# Side-chain replacements in a minibinder against a bacterial lysozyme

Target, a bacterial lysozyme: MAQMNIENLTSELIVDEALKLKPYHCTAGKLTIGIGRNLEDVGISTDEARYLLKNDIDRVCAQLDAALPWWRTMSERRQRVLANMCFNMGIGNSTRGLLSFRNTLASMQRGDYRAAARGMRDSSWAKQVGARAERLAKMMEEG

Starting binder, 65 residues: MNAQLERILSRMSPEQQRAFLRSARAIIPVIERQGPEGRRRMLRNHFGADPNDPSFLESLKAAAA

This is the structural model for those sequences.
């Protein structure tokens, strides 16, 4: 007795559902993404969430490598601080996101981690995220 | 190779070592532009290196080249 061929079904569904990398509403009005994934009724699994997070961390690290090429000379704890901030606010530019922390980033580059932590605590971002910013500033200071 | 640099690298996989050395290449010009106090601070605080070790920075430059 033959079993259903998963590879054939996969190919057929990719054609029938199409690949959509941004959310859209299907004909039934449900928020949908990817190859027919109903986000409202199905959502995502824990394993899928972890896979997305891994990819997002890789993207963040690539952004940091490009914009702050020195960042891996810091301790691994301090590297996690930068990655967390970039994940939270985006890499940005001179006026928004992580790259707008011009003086704070310069302090990190020079190894002045107490000054960097002060810059983090004094930011509008710190007011917005509260305890998260204090924890990260403490990690930056302590290394 | 300088002993302090060997200790730093020994904690890393080969892939991590390559990424670290690329970052070192980027920071070395910054270190070299510092006055004596800034250089000592950066060597101590970035690398945990004895800032008076005359061979650490030269070994780092050679490894990052």
């Amino acid at each position: 007795m033959a079993q259903m061929n998963i590879e054939n079904l996969t190919s057929e569904l990719i054609v029938d559902e199409a690949l959509k990398l941004k959310p859209y509403h299907c004909t039934a009005g449900k928020l949908t993404i990817g190859i027919g994934r109903n986000l409202e009724d199905v959502g995502i699994s824990t394993d899928e969430a972890r896979y997305l997070l891994k990819n997002d961390i890789d993207r963040v690290c690539a952004q940091l490598d490009a914009a702050l090429p020195w960042w891996r000379t810091m301790s691994e704890r301090r590297q996690r601080v930068l990655a967390n901030m970039c994940f939270n606010m985006g890499i940005g530019n001179s006026t928004r996101g992580l790259l707008s922390f011009r003086n704070t980033l310069a302090s990190m580059q020079r190894g002045d981690y107490r000054a960097a932590a002060r810059g983090m605590r004094d930011s509008s971002w710190a007011k917005q995220v509260g305890a998260r910013a204090e924890r990260l500033a403490k990690m930056m200071e302590e290394g | 190779m300088n002993a302090q640099l060997e200790r730093i690298l020994s904690r890393m996989s080969p892939e991590q070592q390559r990424a670290f050395l690329r970052s070192a290449r980027a920071i070395i010009p910054v270190i070299e532009r510092q006055g004596p106090e800034g250089r000592r601070r950066m060597l101590r605080n970035h690398f945990g290196a004895d800032p008076n070790d005359p061979s650490f920075l030269e070994s780092l430059k050679a490894a990052a080249a």

The site comprises target residues P69–M74, R78 and M108–Y113, spread over helices and loops. Binder helix 2 lies mainly against P69, W70, R72 and T73, while helix 3 meets T73 and M108–Y113. All structures are predictions, and the binding outcomes are computed from them rather than measured. Each design is built on and compared with the parent, the best design up to that point.

## 1. V30T/M42D

Binder V30, in helix 2, rests against target Q109, and binder M42, in helix 3, against target R110. The V30T/M42D variant is predicted to lose much of its affinity. It cannot be placed reliably on the target. Both replacements make a nonpolar contact more polar, and either could be responsible.

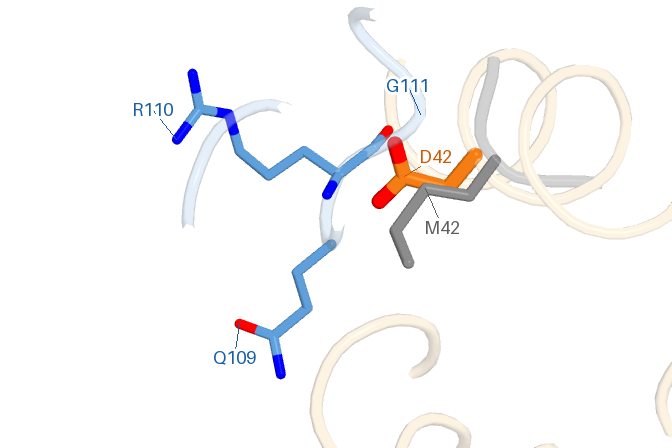
M42D overlaid on the parent's pose near target Q109, R110 and G111, with the old side chain gray, the new one orange and target residues blue. Here and below, any dashes link polar atoms that lie close in one sampled model; the text goes by what most predictions agree on, which may be fewer bonds.

## 2. H46K

Binder H46, in helix 3, hydrogen-bonds to target T73 and Y113 and to the backbone of M108 and Q109. Predicted affinity with H46K is sharply up, and this design becomes the parent. Lysine retains the T73 and backbone bonds and adds packing against Q109, although the Y113 bond is absent here. Its flexible chain and charged amine probably suit the backbone carbonyls better than a rigid ring does.

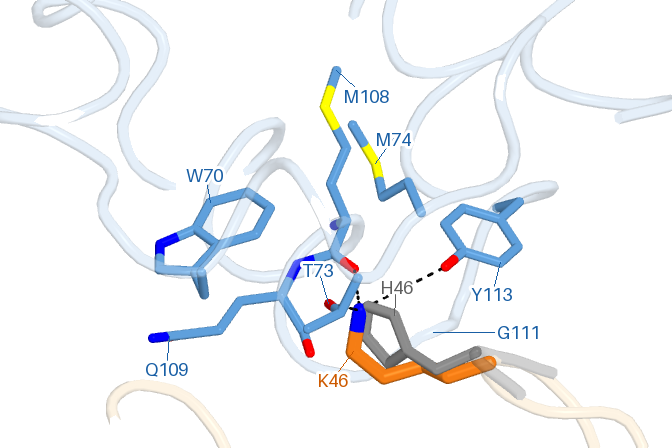
H46K among target W70, T73, M74, M108, Q109, G111 and Y113.

## 3. A26L

Binder A26, in helix 2, sits against target P69 and W70. The binder with A26L is a far weaker predicted hit than the parent. No dependable binding arrangement emerges. Leucine matches the nonpolar surface chemically but may be too bulky for so close an approach.

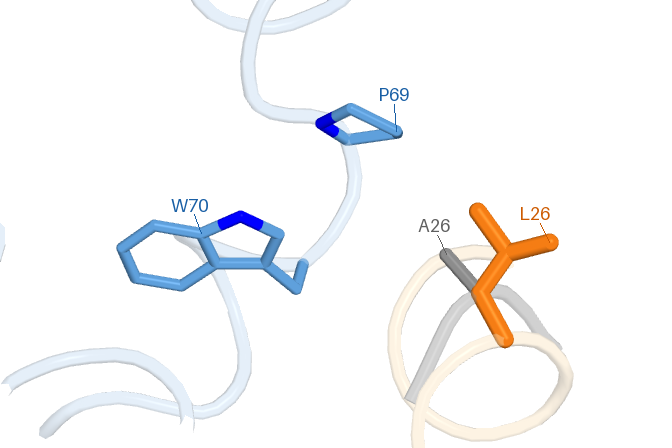
A26L beside target P69 and W70.

## 4. S23A

Binder S23, in helix 2, hydrogen-bonds to the backbone of target P69 and R72 and touches W70 and R72. The computed verdict on S23A is a severely impaired binder. Its position on the target becomes uncertain. Since alanine lacks only the hydroxyl, those backbone bonds appear to anchor the helix.

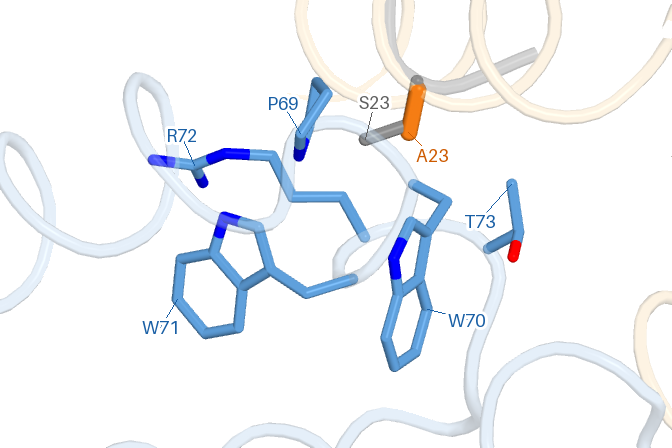
S23A overlaid on the parent's pose beside target P69–T73.

## 5. A19P/M42R

Binder A19, in helix 2, contacts target R72, and binder M42 contacts target R110. Next to the parent, A19P/M42R is expected to bind far worse. No convincing complex forms. Proline could distort helix 2, and arginine could repel R110, but their effects cannot be separated.

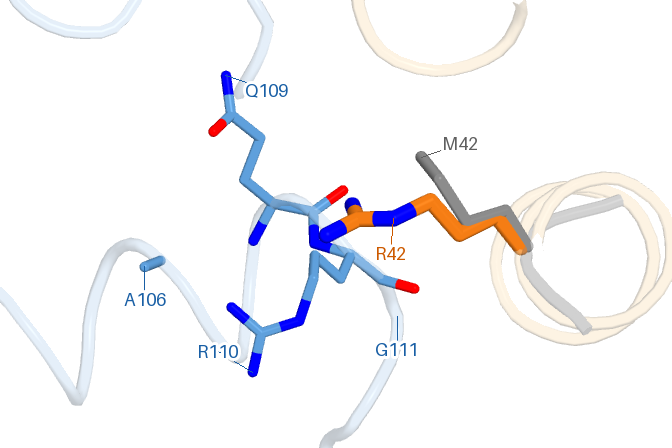
M42R overlaid on the parent's pose near target A106, Q109, R110 and G111.

## 6. A3P/A19K

Binder A3, in helix 1, has no consistent target contact, whereas A19 lies against target R72. Modelled affinity increases following A3P/A19K, and both replacements are carried forward. P3 makes no lasting contact, and K19 packs against R72 despite their like charges. Lysine's long hydrocarbon stem may supply useful contact, although this pair alone cannot assign the gain.

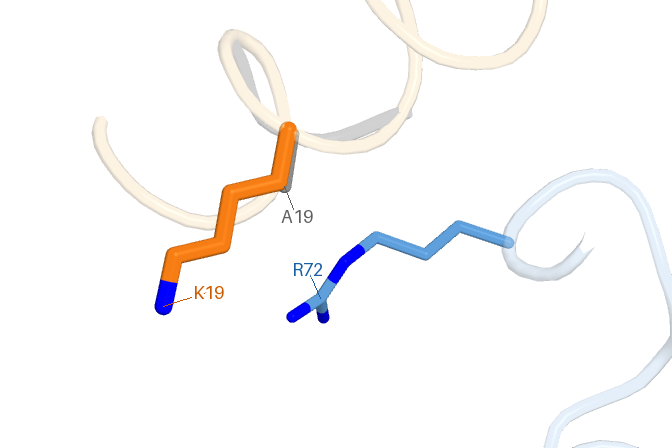
A19K beside target R72.

## 7. A24R

Binder A24, in helix 2, only grazes target T73. The A24R variant suffers a large predicted loss of affinity. The model finds no trustworthy placement for it. Arginine may crowd the interface or bring unwelcome positive charge toward target R72.

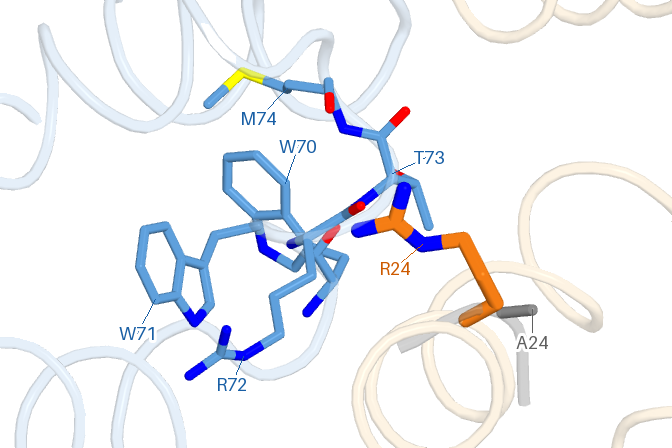
A24R overlaid on the parent's pose near target W70–M74.

## 8. V30Y/N45Q

Binder V30 contacts target Q109, while binder N45, in helix 3, rests on target G111 and hydrogen-bonds to its backbone. Computed affinity for V30Y/N45Q is steeply down. The binder shifts, neither new residue holds a target contact, and binder I27 loses its packing on target T73. Either larger side chain could spoil the original fit.

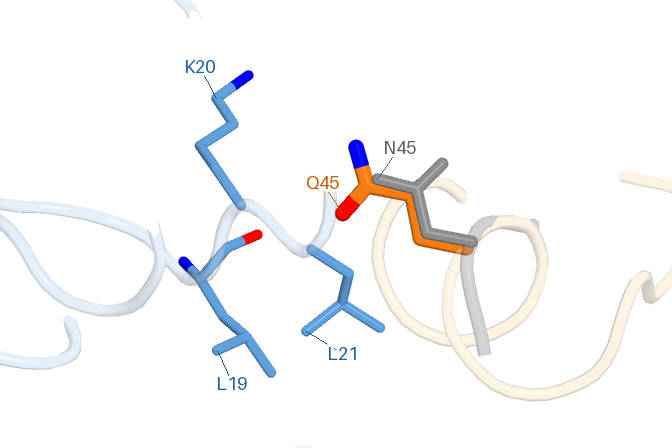
N45Q with the parent laid onto the new pose, near target L19, K20 and L21.

## 9. F20L/N45H

Binder F20, in helix 2, brushes target R72 and T73, and N45 bonds to the target G111 backbone. The binder with F20L/N45H is a much weaker predicted hit. Its binding arrangement is unresolved. Histidine may not reproduce the amide's bond, or leucine may fill the phenyl ring's space poorly.

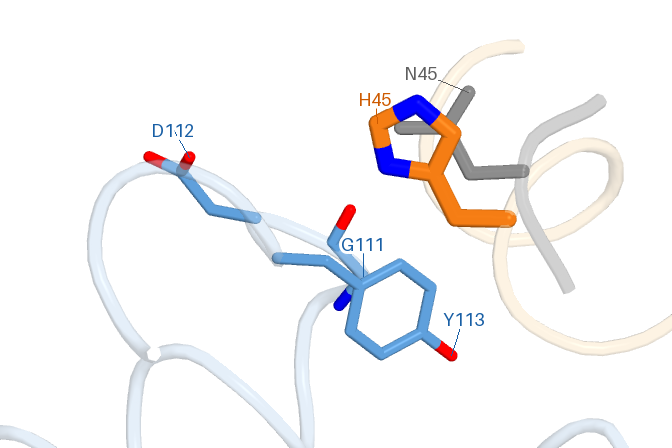
N45H overlaid on the parent's pose near target G111, D112 and Y113.

## 10. A26I

Binder A26 lies against target P69 and W70. The computed verdict on A26I is an impaired binder. Isoleucine keeps both contacts, and binder F20 gains packing on target T73, so the contacts do not explain the decline. Extra bulk may again be the cost, though a smaller one than with leucine.

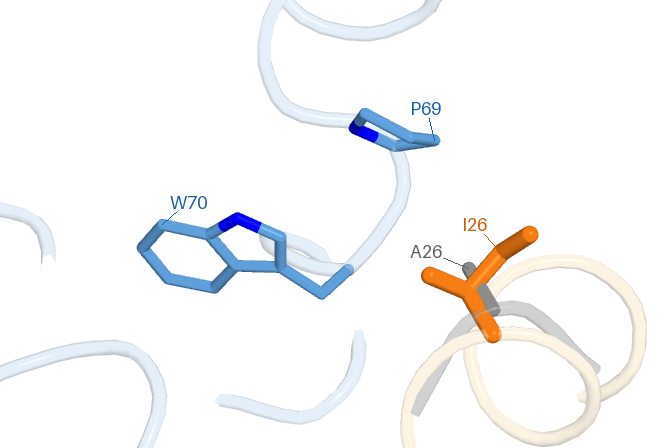
A26I beside target P69 and W70.

## 11. F20D

Binder F20 makes only glancing contact with target R72 and T73. Relative to the parent, F20D is predicted to bind much worse. It has no well-defined place on the target, despite offering an acid near R72. The ring may support the binder's own fold or shield the interface, roles that aspartate would fill badly.

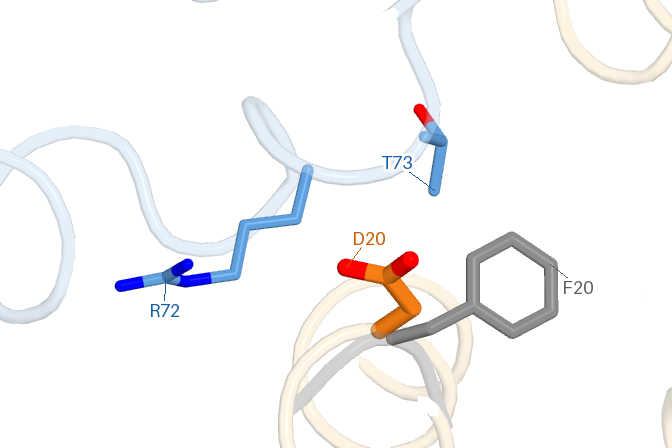
F20D overlaid on the parent's pose near target R72 and T73.

## 12. S23W/F47L

Binder S23 bonds to the backbone of target P69 and R72, and binder F47, in helix 3, packs against target T73. Expected affinity decreases greatly following S23W/F47L. No reliable complex is obtained. Tryptophan removes the hydroxyl and probably overfills its space, which could suffice, so the effect of F47L remains unknown.

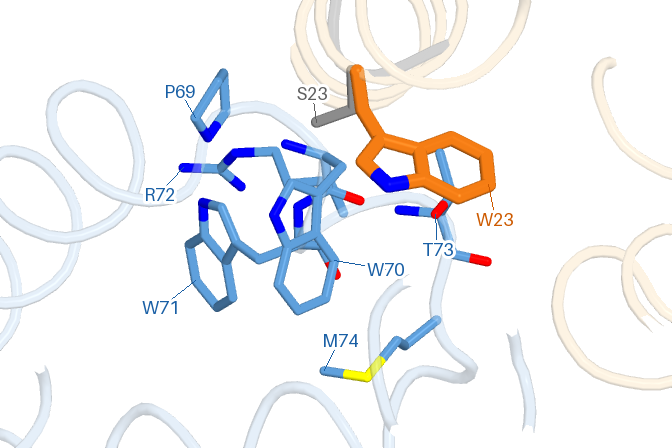
S23W overlaid on the parent's pose beside target P69–M74.

## 13. A24V/N52D

Binder A24 lightly touches target T73, and binder N52, in a loop, makes no persistent target contact. The A24V/N52D variant gains predicted affinity and becomes the parent. V24 still only skims T73, and D52 has no regular contact, leaving the gain unexplained at the interface. Better internal packing or a more favorable overall charge is possible, but neither replacement can be credited alone.

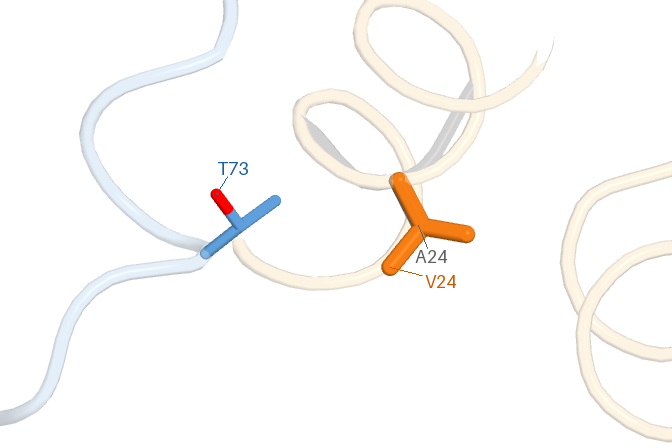
A24V near target T73.

## 14. A26M

In this parent, binder A26 contacts target P69. Modelled affinity with A26M is down. Methionine touches the same proline and finds no additional partner. All three larger side chains tried here fall short of alanine, suggesting limited room.

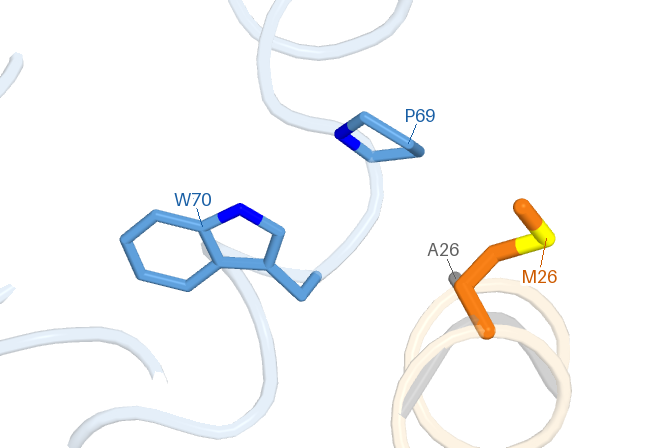
A26M beside target P69 and W70.

## 15. S23E

Binder S23 lies against target W70 and R72, bonded to the P69 and R72 backbone. The binder with S23E is a far weaker predicted hit. It cannot be positioned with confidence. Glutamate is longer and normally cannot donate a hydrogen bond to a carbonyl, so this result, like the others here, points to a need for the small hydroxyl.

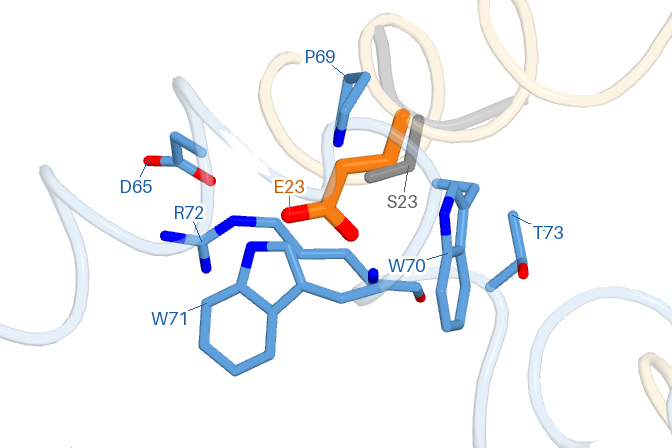
S23E overlaid on the parent's pose near target D65 and P69–T73.

## 16. K19A

Binder K19 packs against the like-charged target R72. The computed verdict on K19A, which restores the starting residue, is an impaired binder. Alanine still touches R72, but binder K46 loses a hydrogen bond to target Y113 that is present in this parent. Lysine therefore seems to contribute in its own right, perhaps by steadying the binder's orientation.

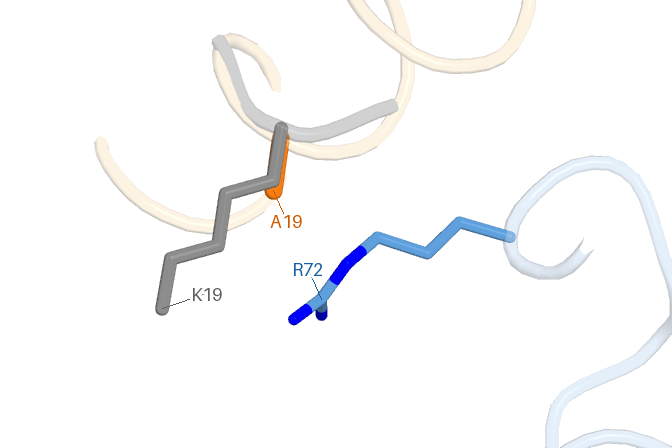
K19A beside target R72.

## The resulting design and what the target favors

Design 13 is the best overall. It carries A3P/A19K/A24V/H46K/N52D, has a confidently modelled interface, and is predicted to bind far better than the starting binder.

Its sequence: MNPQLERILSRMSPEQQRKFLRSVRAIIPVIERQGPEGRRRMLRNKFGADPDDPSFLESLKAAAA

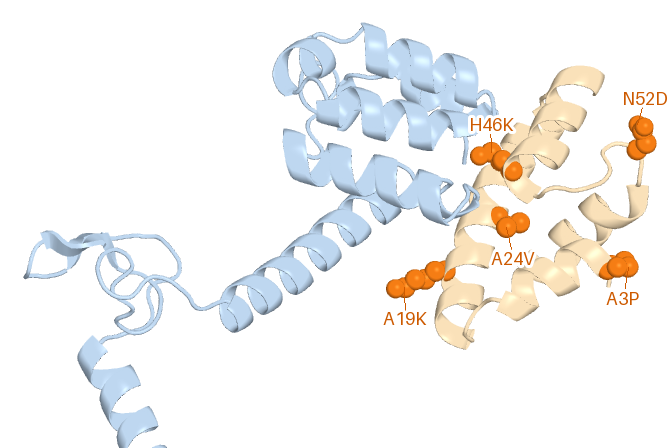
The whole complex, with the target pale blue, the binder pale orange and side chains that differ from the start as orange spheres.

The predictions favor two polar anchors on the target backbone: a small hydroxyl at binder position 23 for P69 and R72, and lysine at 46 for M108 and Q109, where it also bonds to T73 and Y113. They prefer alanine at 26 against P69 and lysine over alanine at 19 against R72. Alanine or valine suits position 24.

Around these, binder I27 packs on target W70, T73 and Q109, V30 on Q109, R41 on D112, M42 on R110 and F47 on T73, while N45 bonds to the G111 backbone. Keeping these is the cautious choice, since they were either untested or changed only in pairs.

The predictions disfavor replacing S23, enlarging A26, arginine at 24 and aspartate in place of F20. Near target R72, charge alone is a poor guide: lysine at 19 is favored, whereas acids at 20 and 23 are not.